The target is a Fido domain-containing protein from Bacillota.

Target sequence: MRFLTVEEVLYIHFQVIDRFGGLHGVRDNGGLESAVARPQATVFGNDAYPTVIEKASSMLHSLILNHPFQDGNKRTAFAAMGLFLQLNGISITGVHREIEDFVVRIAEEHLSLETIADWLLSHTNDSYFKE

Starting minibinder sequence: MSLNKNGKKDFKSQLKLRRESSESILKDLQNEDYESAADKLAEAFGEKVANKLRAIVNSDLSPEEKKAIFDEGKQELKIFIELNR

Computed backbone of the complex, before any changes:
């Protein structure tokens, strides 16, 4: 299992801002660190989010809702989640507008983690048999 | 992990159960009701997690060693609750 680091997510943020505009910078460092660490969270030494889909959902949820960057939070969150999935052998499927609309909905409607995971399950090809 | 009627994982139902039960599990642990906590952990987080708690309860570890492990688990669960609010 390959996890992203805070430094890797920061790099994605800079790339997002360079490509699409906005202000560089972290407004909430604790919220950034928390979001990046969430996929590895445990309860009694066991994964709280056992599967790649659940791990990706947890990071996407926290990056969007913690709003750790000055600008580009939605785009950075989606790009980080997409890179995490790709590094772990999972492809996102679906139409670009549908994906963009869903990310906006997470932020505006404060969608639950379970709703995000359900959406990702139906919009990915999970190549792992992992639970 | 719950399966739907087609044998597939049901992330929505399982994640919802984890979120909804986690405060009750924490309360059980704080009250030292380990049997109830283990049963709820089994349902929400899986039998592996529950069996880890049961093994600690029934172990030959000192009371001090058990308390340290229980305190760590309670702290992990507090973090989980906060992140899923």
């Amino acid at each position: 299992m390959r996890f992203l680091t805070v430094e890797e997510v920061l790099y994605i943020h800079f790339q997002v801002i360079d490509r699409f505009g906005g202000l560089h910078g972290v407004r909430d460092n604790g919220g950034l660190e928390s979001a990046v660490a969430r996929p590895q969270a445990t309860v009694f030494g066991n994964d709280a989010y056992p599967t790649v889909i659940e791990k990706a959902s947890s990071m996407l949820h926290s990056l969007i809702l913690n709003h750790p960057f000055q600008d580009g939070n939605k785009r950075t969150a989606f790009a980080a989640m997409g890179l995490f999935l790709q590094l772990n052998g999972i492809s996102i499927t679906g139409v670009h507008r549908e994906i963009e609309d869903f990310v906006v909905r997470i932020a505006e409607e404060h969608l639950s983690l379970e709703t995000i995971a359900d959406w990702l399950l139906s919009h990915t090809n999970d190549s792992y048999f992992k639970e | 992990m719950s399966l739907n009627k087609n044998g597939k994982k049901d992330f929505k139902s399982q994640l919802k159960l984890r979120r909804e039960s986690s405060e009750s599990i924490l309360k059980d642990l704080q009250n030292e009701d380990y049997e109830s906590a283990a049963d709820k952990l089994a349902e929400a987080f899986g039998e592996k997690v529950a069996n880890k708690l049961r093994a600690i309860v029934n172990s030959d570890l000192s009371p001090e060693e058990k308390k340290a492990i229980f305190d760590e688990g309670k702290q992990e669960l507090k973090i989980f609750i906060e992140l899923n609010r």

All structures and binding outcomes described here are computed predictions, not measurements.

Trial 1 makes L83Q in helix 4 of the binder, and predicted binding is greatly improved over the start. L83 rests against target R38 and forms a backbone hydrogen bond with it. Q83 keeps both interactions and adds a hydrogen bond to target S34, while binder K48 comes into contact with target N46. The gain plausibly comes from an amide that can pair with the serine hydroxyl, as leucine cannot. This variant becomes the parent, the best design so far and the one on which the next change is made and judged.

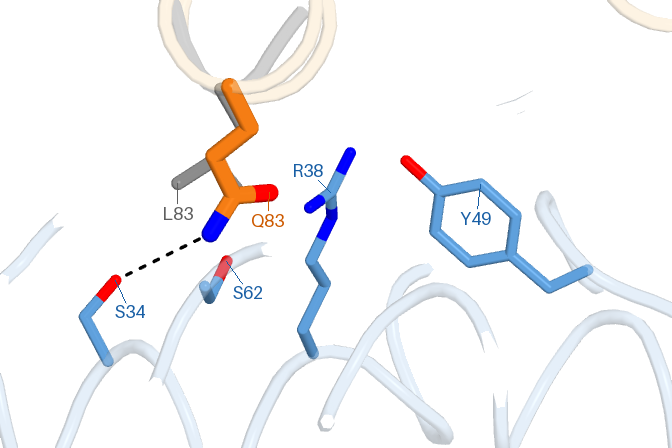
L83Q near target S34, R38, Y49 and S62, with the old side chain in gray, the new one in orange and target residues in blue. These views use one predicted model apiece and draw its polar contacts as dashes; the text counts only contacts that most of the models share.

Trial 2 puts L29K into binder helix 1 and ranks far lower than the parent. L29 lies against the ring of target F44. The variant cannot be placed on the target with confidence, so the contacts of K29 are unknown. A charged side chain probably disrupts the hydrophobic patch that binder L29, L41 and L53 offer to that ring. L29 stays.

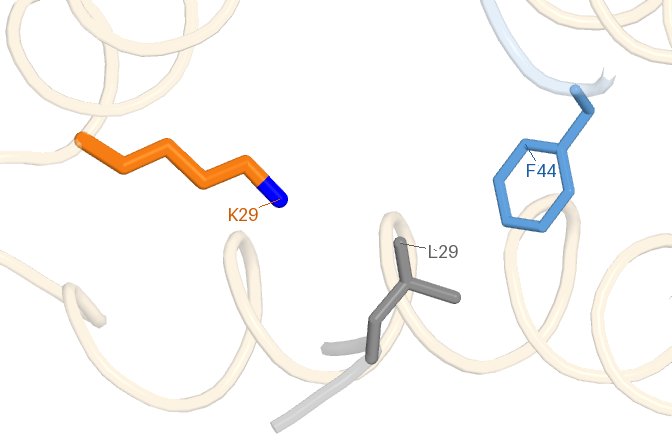
L29K beside target F44, with the variant superimposed on the parent's pose.

In trial 3, L15E in binder helix 1 sharply reduces predicted binding. L15 nestles among target E54, L113 and E114. E15 still touches E114 but loses L113 and brings its negative charge close to E54. Hydrogen bonds from binder R18 to the target A48 backbone and from binder N84 to target R38 also disappear. Repulsion from this acidic surface, along with lost hydrophobic contact, is the likely cause. The change is dropped.

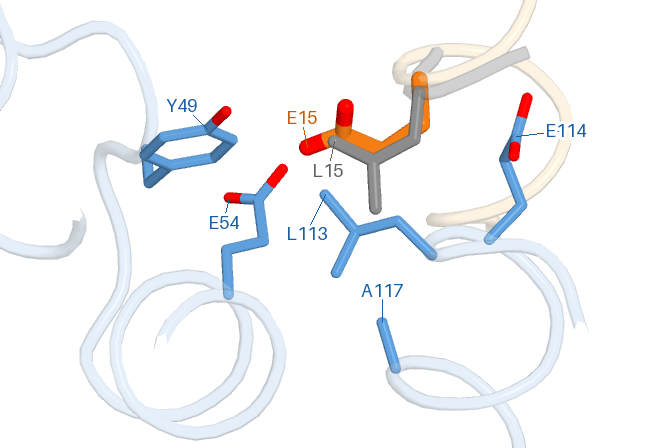
L15E among target Y49, E54, L113, E114 and A117.

Trial 4 is K8R, in binder helix 1, and predicted binding is essentially unchanged. K8 touches target L121 and D126, whereas R8 touches only L121. The positive charge is conserved, and the contact with D126 appears to count for little. The parent keeps K8.

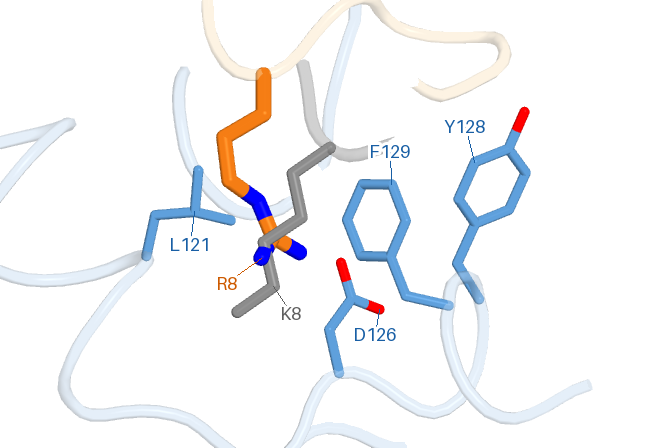
K8R with target L121, D126, Y128 and F129.

Trial 5, E76P in binder helix 4, ranks lower. E76 lies along target T42 and V43 and hydrogen-bonds to T42 and the F44 backbone in the same loop. P76 only grazes T42, and binder K48 loses contact with target N46. The lost hold on the loop may explain the drop, and proline may also strain the helix. E76 is retained.

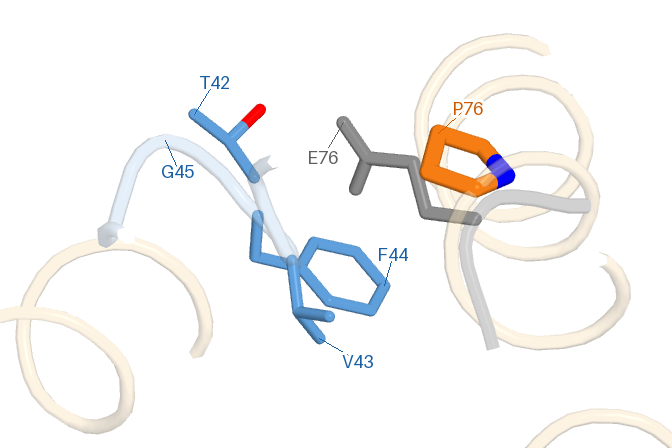
E76P facing target T42, V43, F44 and G45.

Trial 6 introduces F11Q in binder helix 1 and ranks about level with the parent. The F11 ring spreads over target T51, I53, E54, A117 and L121. Q11 keeps E54 and L121 and hydrogen-bonds to T51, while binder L15 loses target L113. The new polar bond may offset the smaller footprint, or the broad reach of the ring may simply add little. The change is not kept.

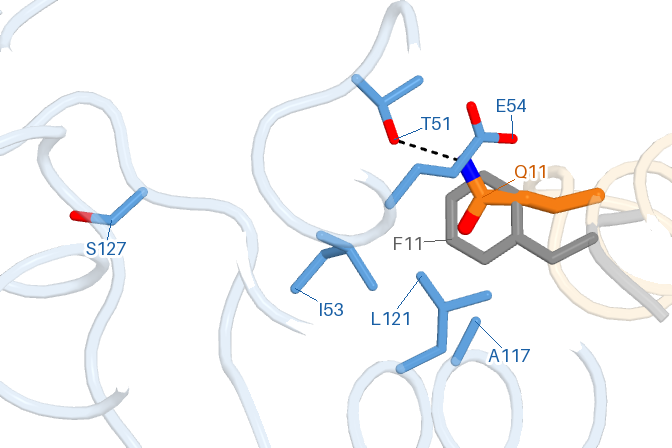
F11Q against target T51, I53, E54, A117, L121 and S127.

With R19K in binder helix 1, trial 7 gives reduced predicted binding. Both arginine and lysine form a salt bridge with target E114, so the contacts do not explain the difference. One possibility is that the broad guanidinium group of arginine meets the carboxylate with better geometry. R19 stays.

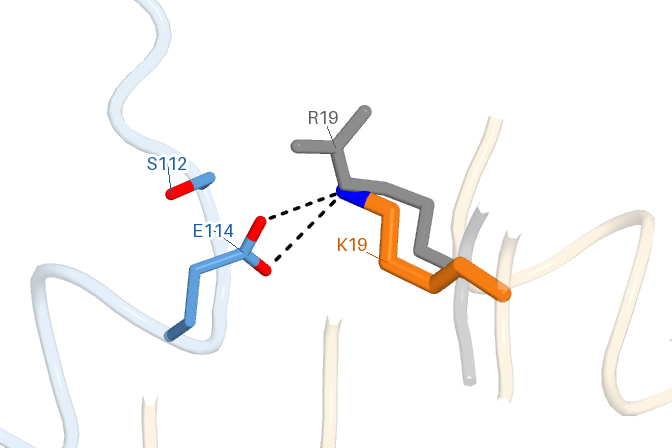
R19K near target S112 and E114.

Trial 8 makes F11N in the binder, leaving predicted binding much the same. N11 touches target E54 and L121 but gives up the ring's contacts with T51, I53 and A117. It holds its rank without the hydrogen bond that glutamine makes, which suggests that those extra ring contacts bring little net benefit. The parent still carries F11.

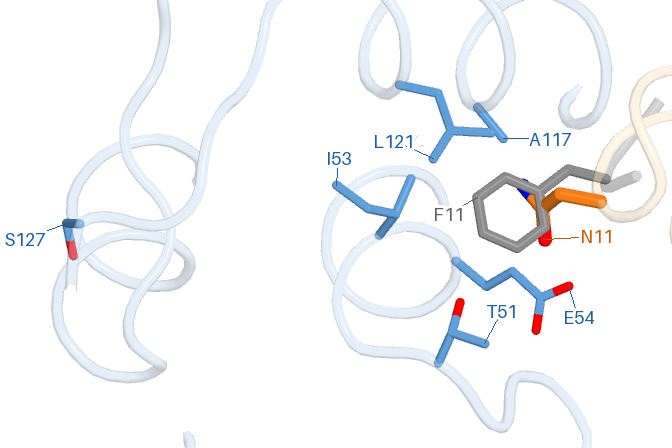
F11N with target T51, I53, E54, A117, L121 and S127.

Trial 9 places K48H in binder helix 3, and the rank hardly moves. Lysine and histidine both lean on N46 in the target loop, so this contact does not seem to need a long, fully charged side chain. K48 is retained.

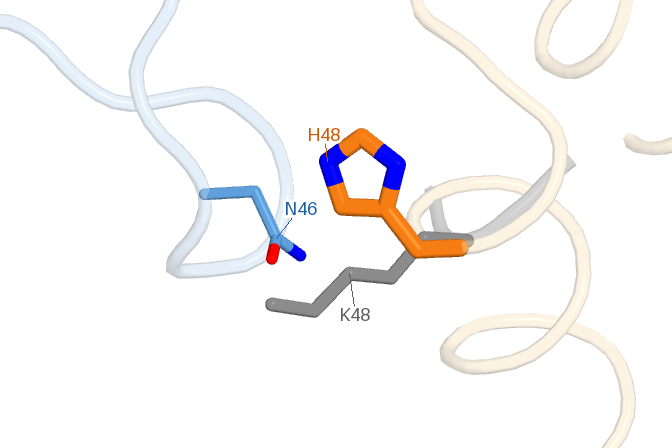
K48H beside target N46.

In trial 10, the binder change E76M reduces predicted binding. M76 just brushes target T42, without glutamate's hydrogen bonds to T42 and the F44 backbone or its contact with V43. Methionine is comfortable in a helix, so the loss of loop contacts, which it shares with proline, looks sufficient to lower the rank. The change is dropped.

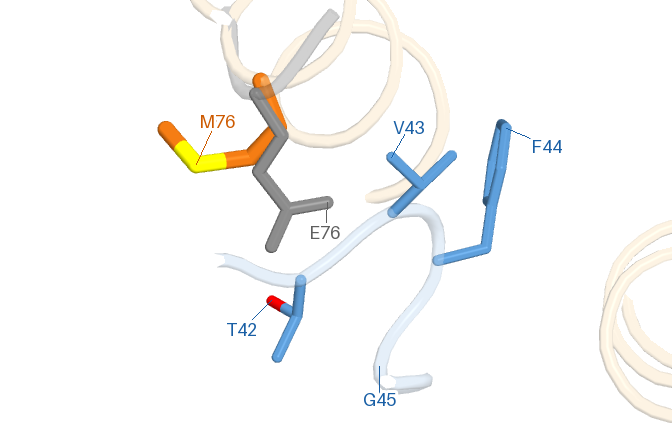
E76M alongside target T42, V43, F44 and G45.

Trial 11, F11I in the binder, ranks higher. I11 keeps target T51, E54 and L121 and lets go of I53 and A117. Nearby, binder K12 gains a salt bridge with target D118, and binder L15 reaches target Y49. A compact hydrophobic side chain may let helix 1 settle more favorably. Smaller size alone is an unlikely explanation, since glutamine and asparagine bring no gain. The new parent carries L83Q and F11I.

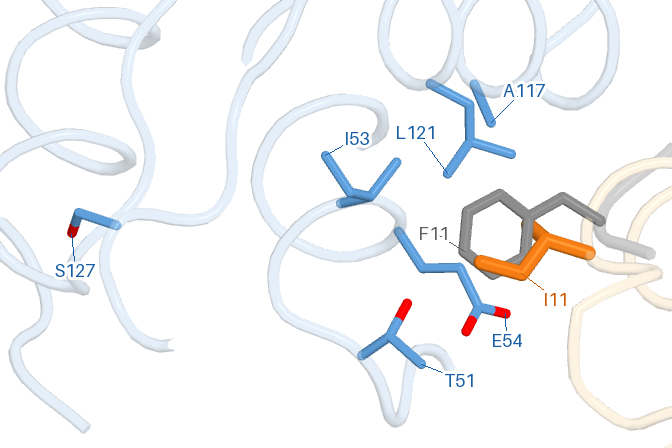
F11I among target T51, I53, E54, A117, L121 and S127.

Trial 12 makes N84W in binder helix 4, and predicted binding is strongly reduced. N84 hydrogen-bonds to target R38 and Y49. W84 makes neither bond and lies against target L113 instead. The site appears to suit a small polar amide, and the new hydrophobic contact of the bulky indole does not seem to compensate. N84 stays.

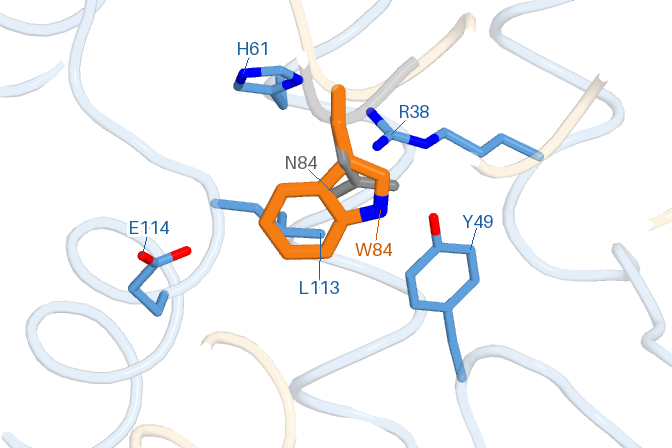
N84W with target R38, Y49, H61, L113 and E114.

Trial 13 is E76F in the binder, with no clear shift in predicted binding. Glutamate's hydrogen bonds are gone, but the ring sits against target V43 and A48. Binder K48 gains a backbone hydrogen bond with target N46, and binder V49 and I69 reach target F44. In exchange, binder L15 loses target Y49 and E54, and binder F80 loses target A48. Unlike proline or methionine, phenylalanine seems to find another way to hold the loop. The parent keeps E76.

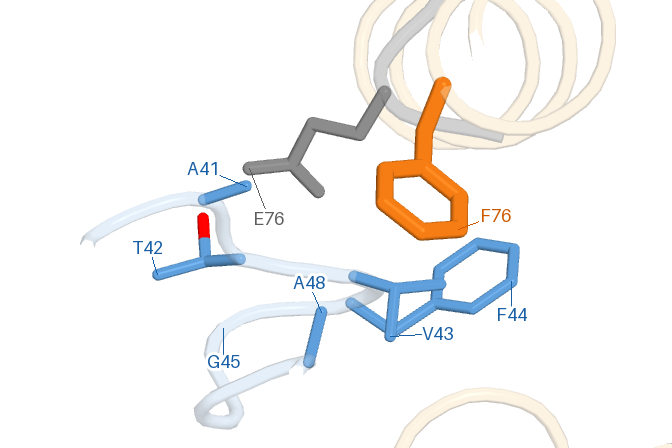
E76F facing target A41, T42, V43, F44, G45 and A48.

Trial 14 brings R18E into binder helix 1 and ranks far below the parent. R18 forms a salt bridge with target E54 and a hydrogen bond to the target A48 backbone. E18 loses both and sets a carboxylate near E54. Binder K12 also loses its salt bridge with target D118, while binder L15 and F45 part from target Y49 and V43, respectively. As at position 15, repulsion by target E54 probably unsettles the wider interface. R18 is retained.

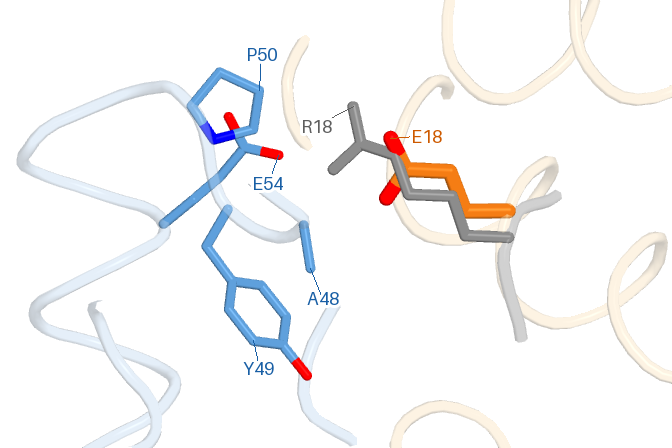
R18E near target A48, Y49, P50 and E54.

In trial 15, K48S in binder helix 3 leaves predicted binding about unchanged. In this parent K48 only skims target N46, whereas S48 hydrogen-bonds to it. Target F44 gains contact with binder V49 and loses it with binder K52. Together with the histidine result, this suggests a tolerant position where an added hydrogen bond is worth little. The change is not kept.

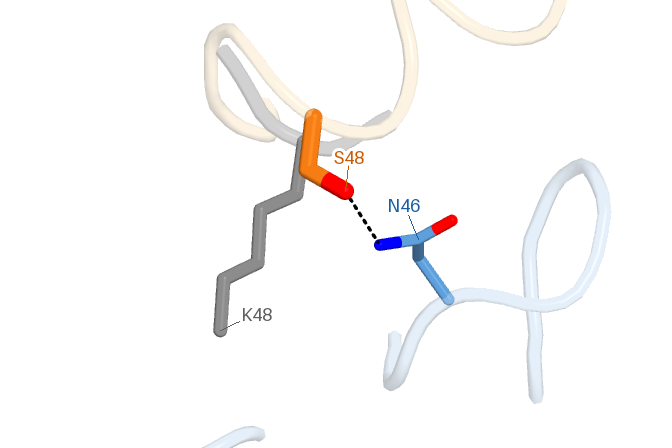
K48S next to target N46.

Trial 16 makes V49T in binder helix 3, and predicted binding is improved. V49 touches target V43 and N46, and T49 touches only V43, so the contacts leave the gain unexplained. Threonine has valine's branched shape with a hydroxyl in place of a methyl, which might suit a position partly open to water. V49T joins L83Q and F11I in the parent.

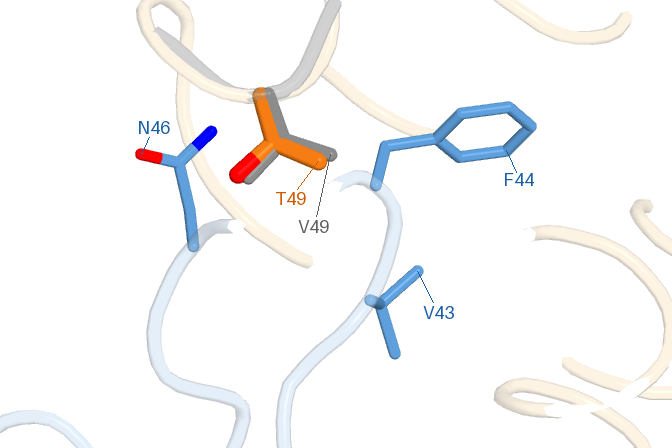
V49T with target V43, F44 and N46.

Trial 17, N4M in the loop near the binder's N-terminus, ranks on a par with the parent. Neither asparagine nor methionine makes a lasting contact with the target, which probably explains why the switch from polar to hydrophobic matters so little. N4 stays.

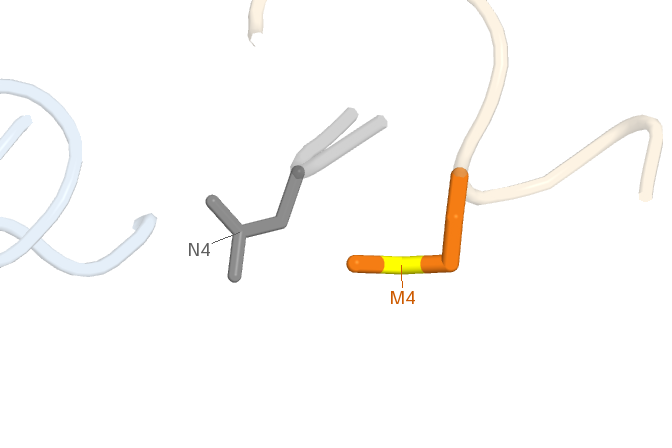
N4M with the parent binder superimposed on the variant's pose and no target residue near enough to draw.

Trial 18 introduces R19Y in binder helix 1, and the variant ranks lower. The salt bridge from R19 to target E114 is lost, and Y19 finds no consistent partner. Binder K16 also loses E114, although binder R18 picks up target P50. Since lysine keeps the bridge and still falls short, the preference seems to be for arginine itself, beyond its charge. The change is dropped.

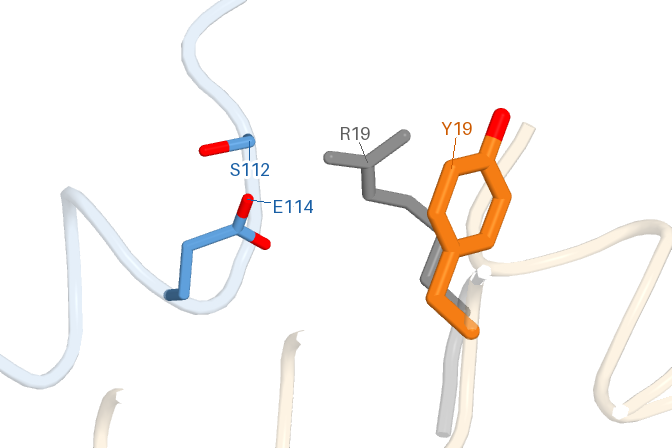
R19Y beside target S112 and E114.

The best design overall is the variant from trial 16, which carries L83Q, F11I and V49T. It ranks far higher than the start, and its interface is predicted with confidence.

Final sequence: MSLNKNGKKDIKSQLKLRRESSESILKDLQNEDYESAADKLAEAFGEKTANKLRAIVNSDLSPEEKKAIFDEGKQELKIFIEQNR

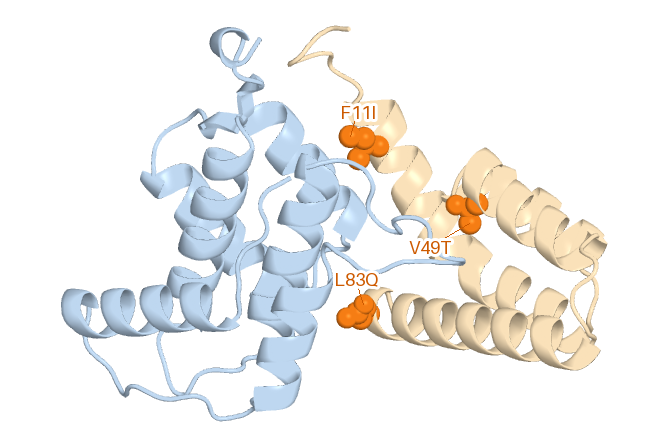
The whole final complex, with the target in pale blue, the binder in pale orange and the side chains from F11I, V49T and L83Q as orange spheres.

Against the target's acidic helical surface, the predictions favor a binder helix that combines positive charges with aliphatic side chains. Binder R18 pairs with target E54, R19 with E114 and K12 with D118, while binder I11 and L15 cover target L121 and L113, respectively. Isoleucine ranks highest of the residues tried at position 11. Avoid glutamate at binder positions 15 and 18, and prefer arginine to lysine or tyrosine at 19.

At the target loop from T42 to Y49, the predictions favor a largely hydrophobic cradle. Binder L29, L41 and L53 surround target F44, binder F45, T49 and L77 meet target V43, and binder F80 covers target A48 and Y49. Of these binder positions, only 29 and 49 are varied: lysine is very costly at 29, and threonine outranks valine at 49. Binder position 76 does best with a side chain that engages the loop, through glutamate's hydrogen bonds or phenylalanine's ring, so avoid proline and methionine there.

Around target S34, R38 and Y49, the predictions favor hydrogen-bonding amides, with glutamine over leucine at binder position 83 and asparagine over bulky tryptophan at 84, both by a wide margin. Binder positions 4, 8 and 48 tolerate the changes tried, with little effect on predicted binding.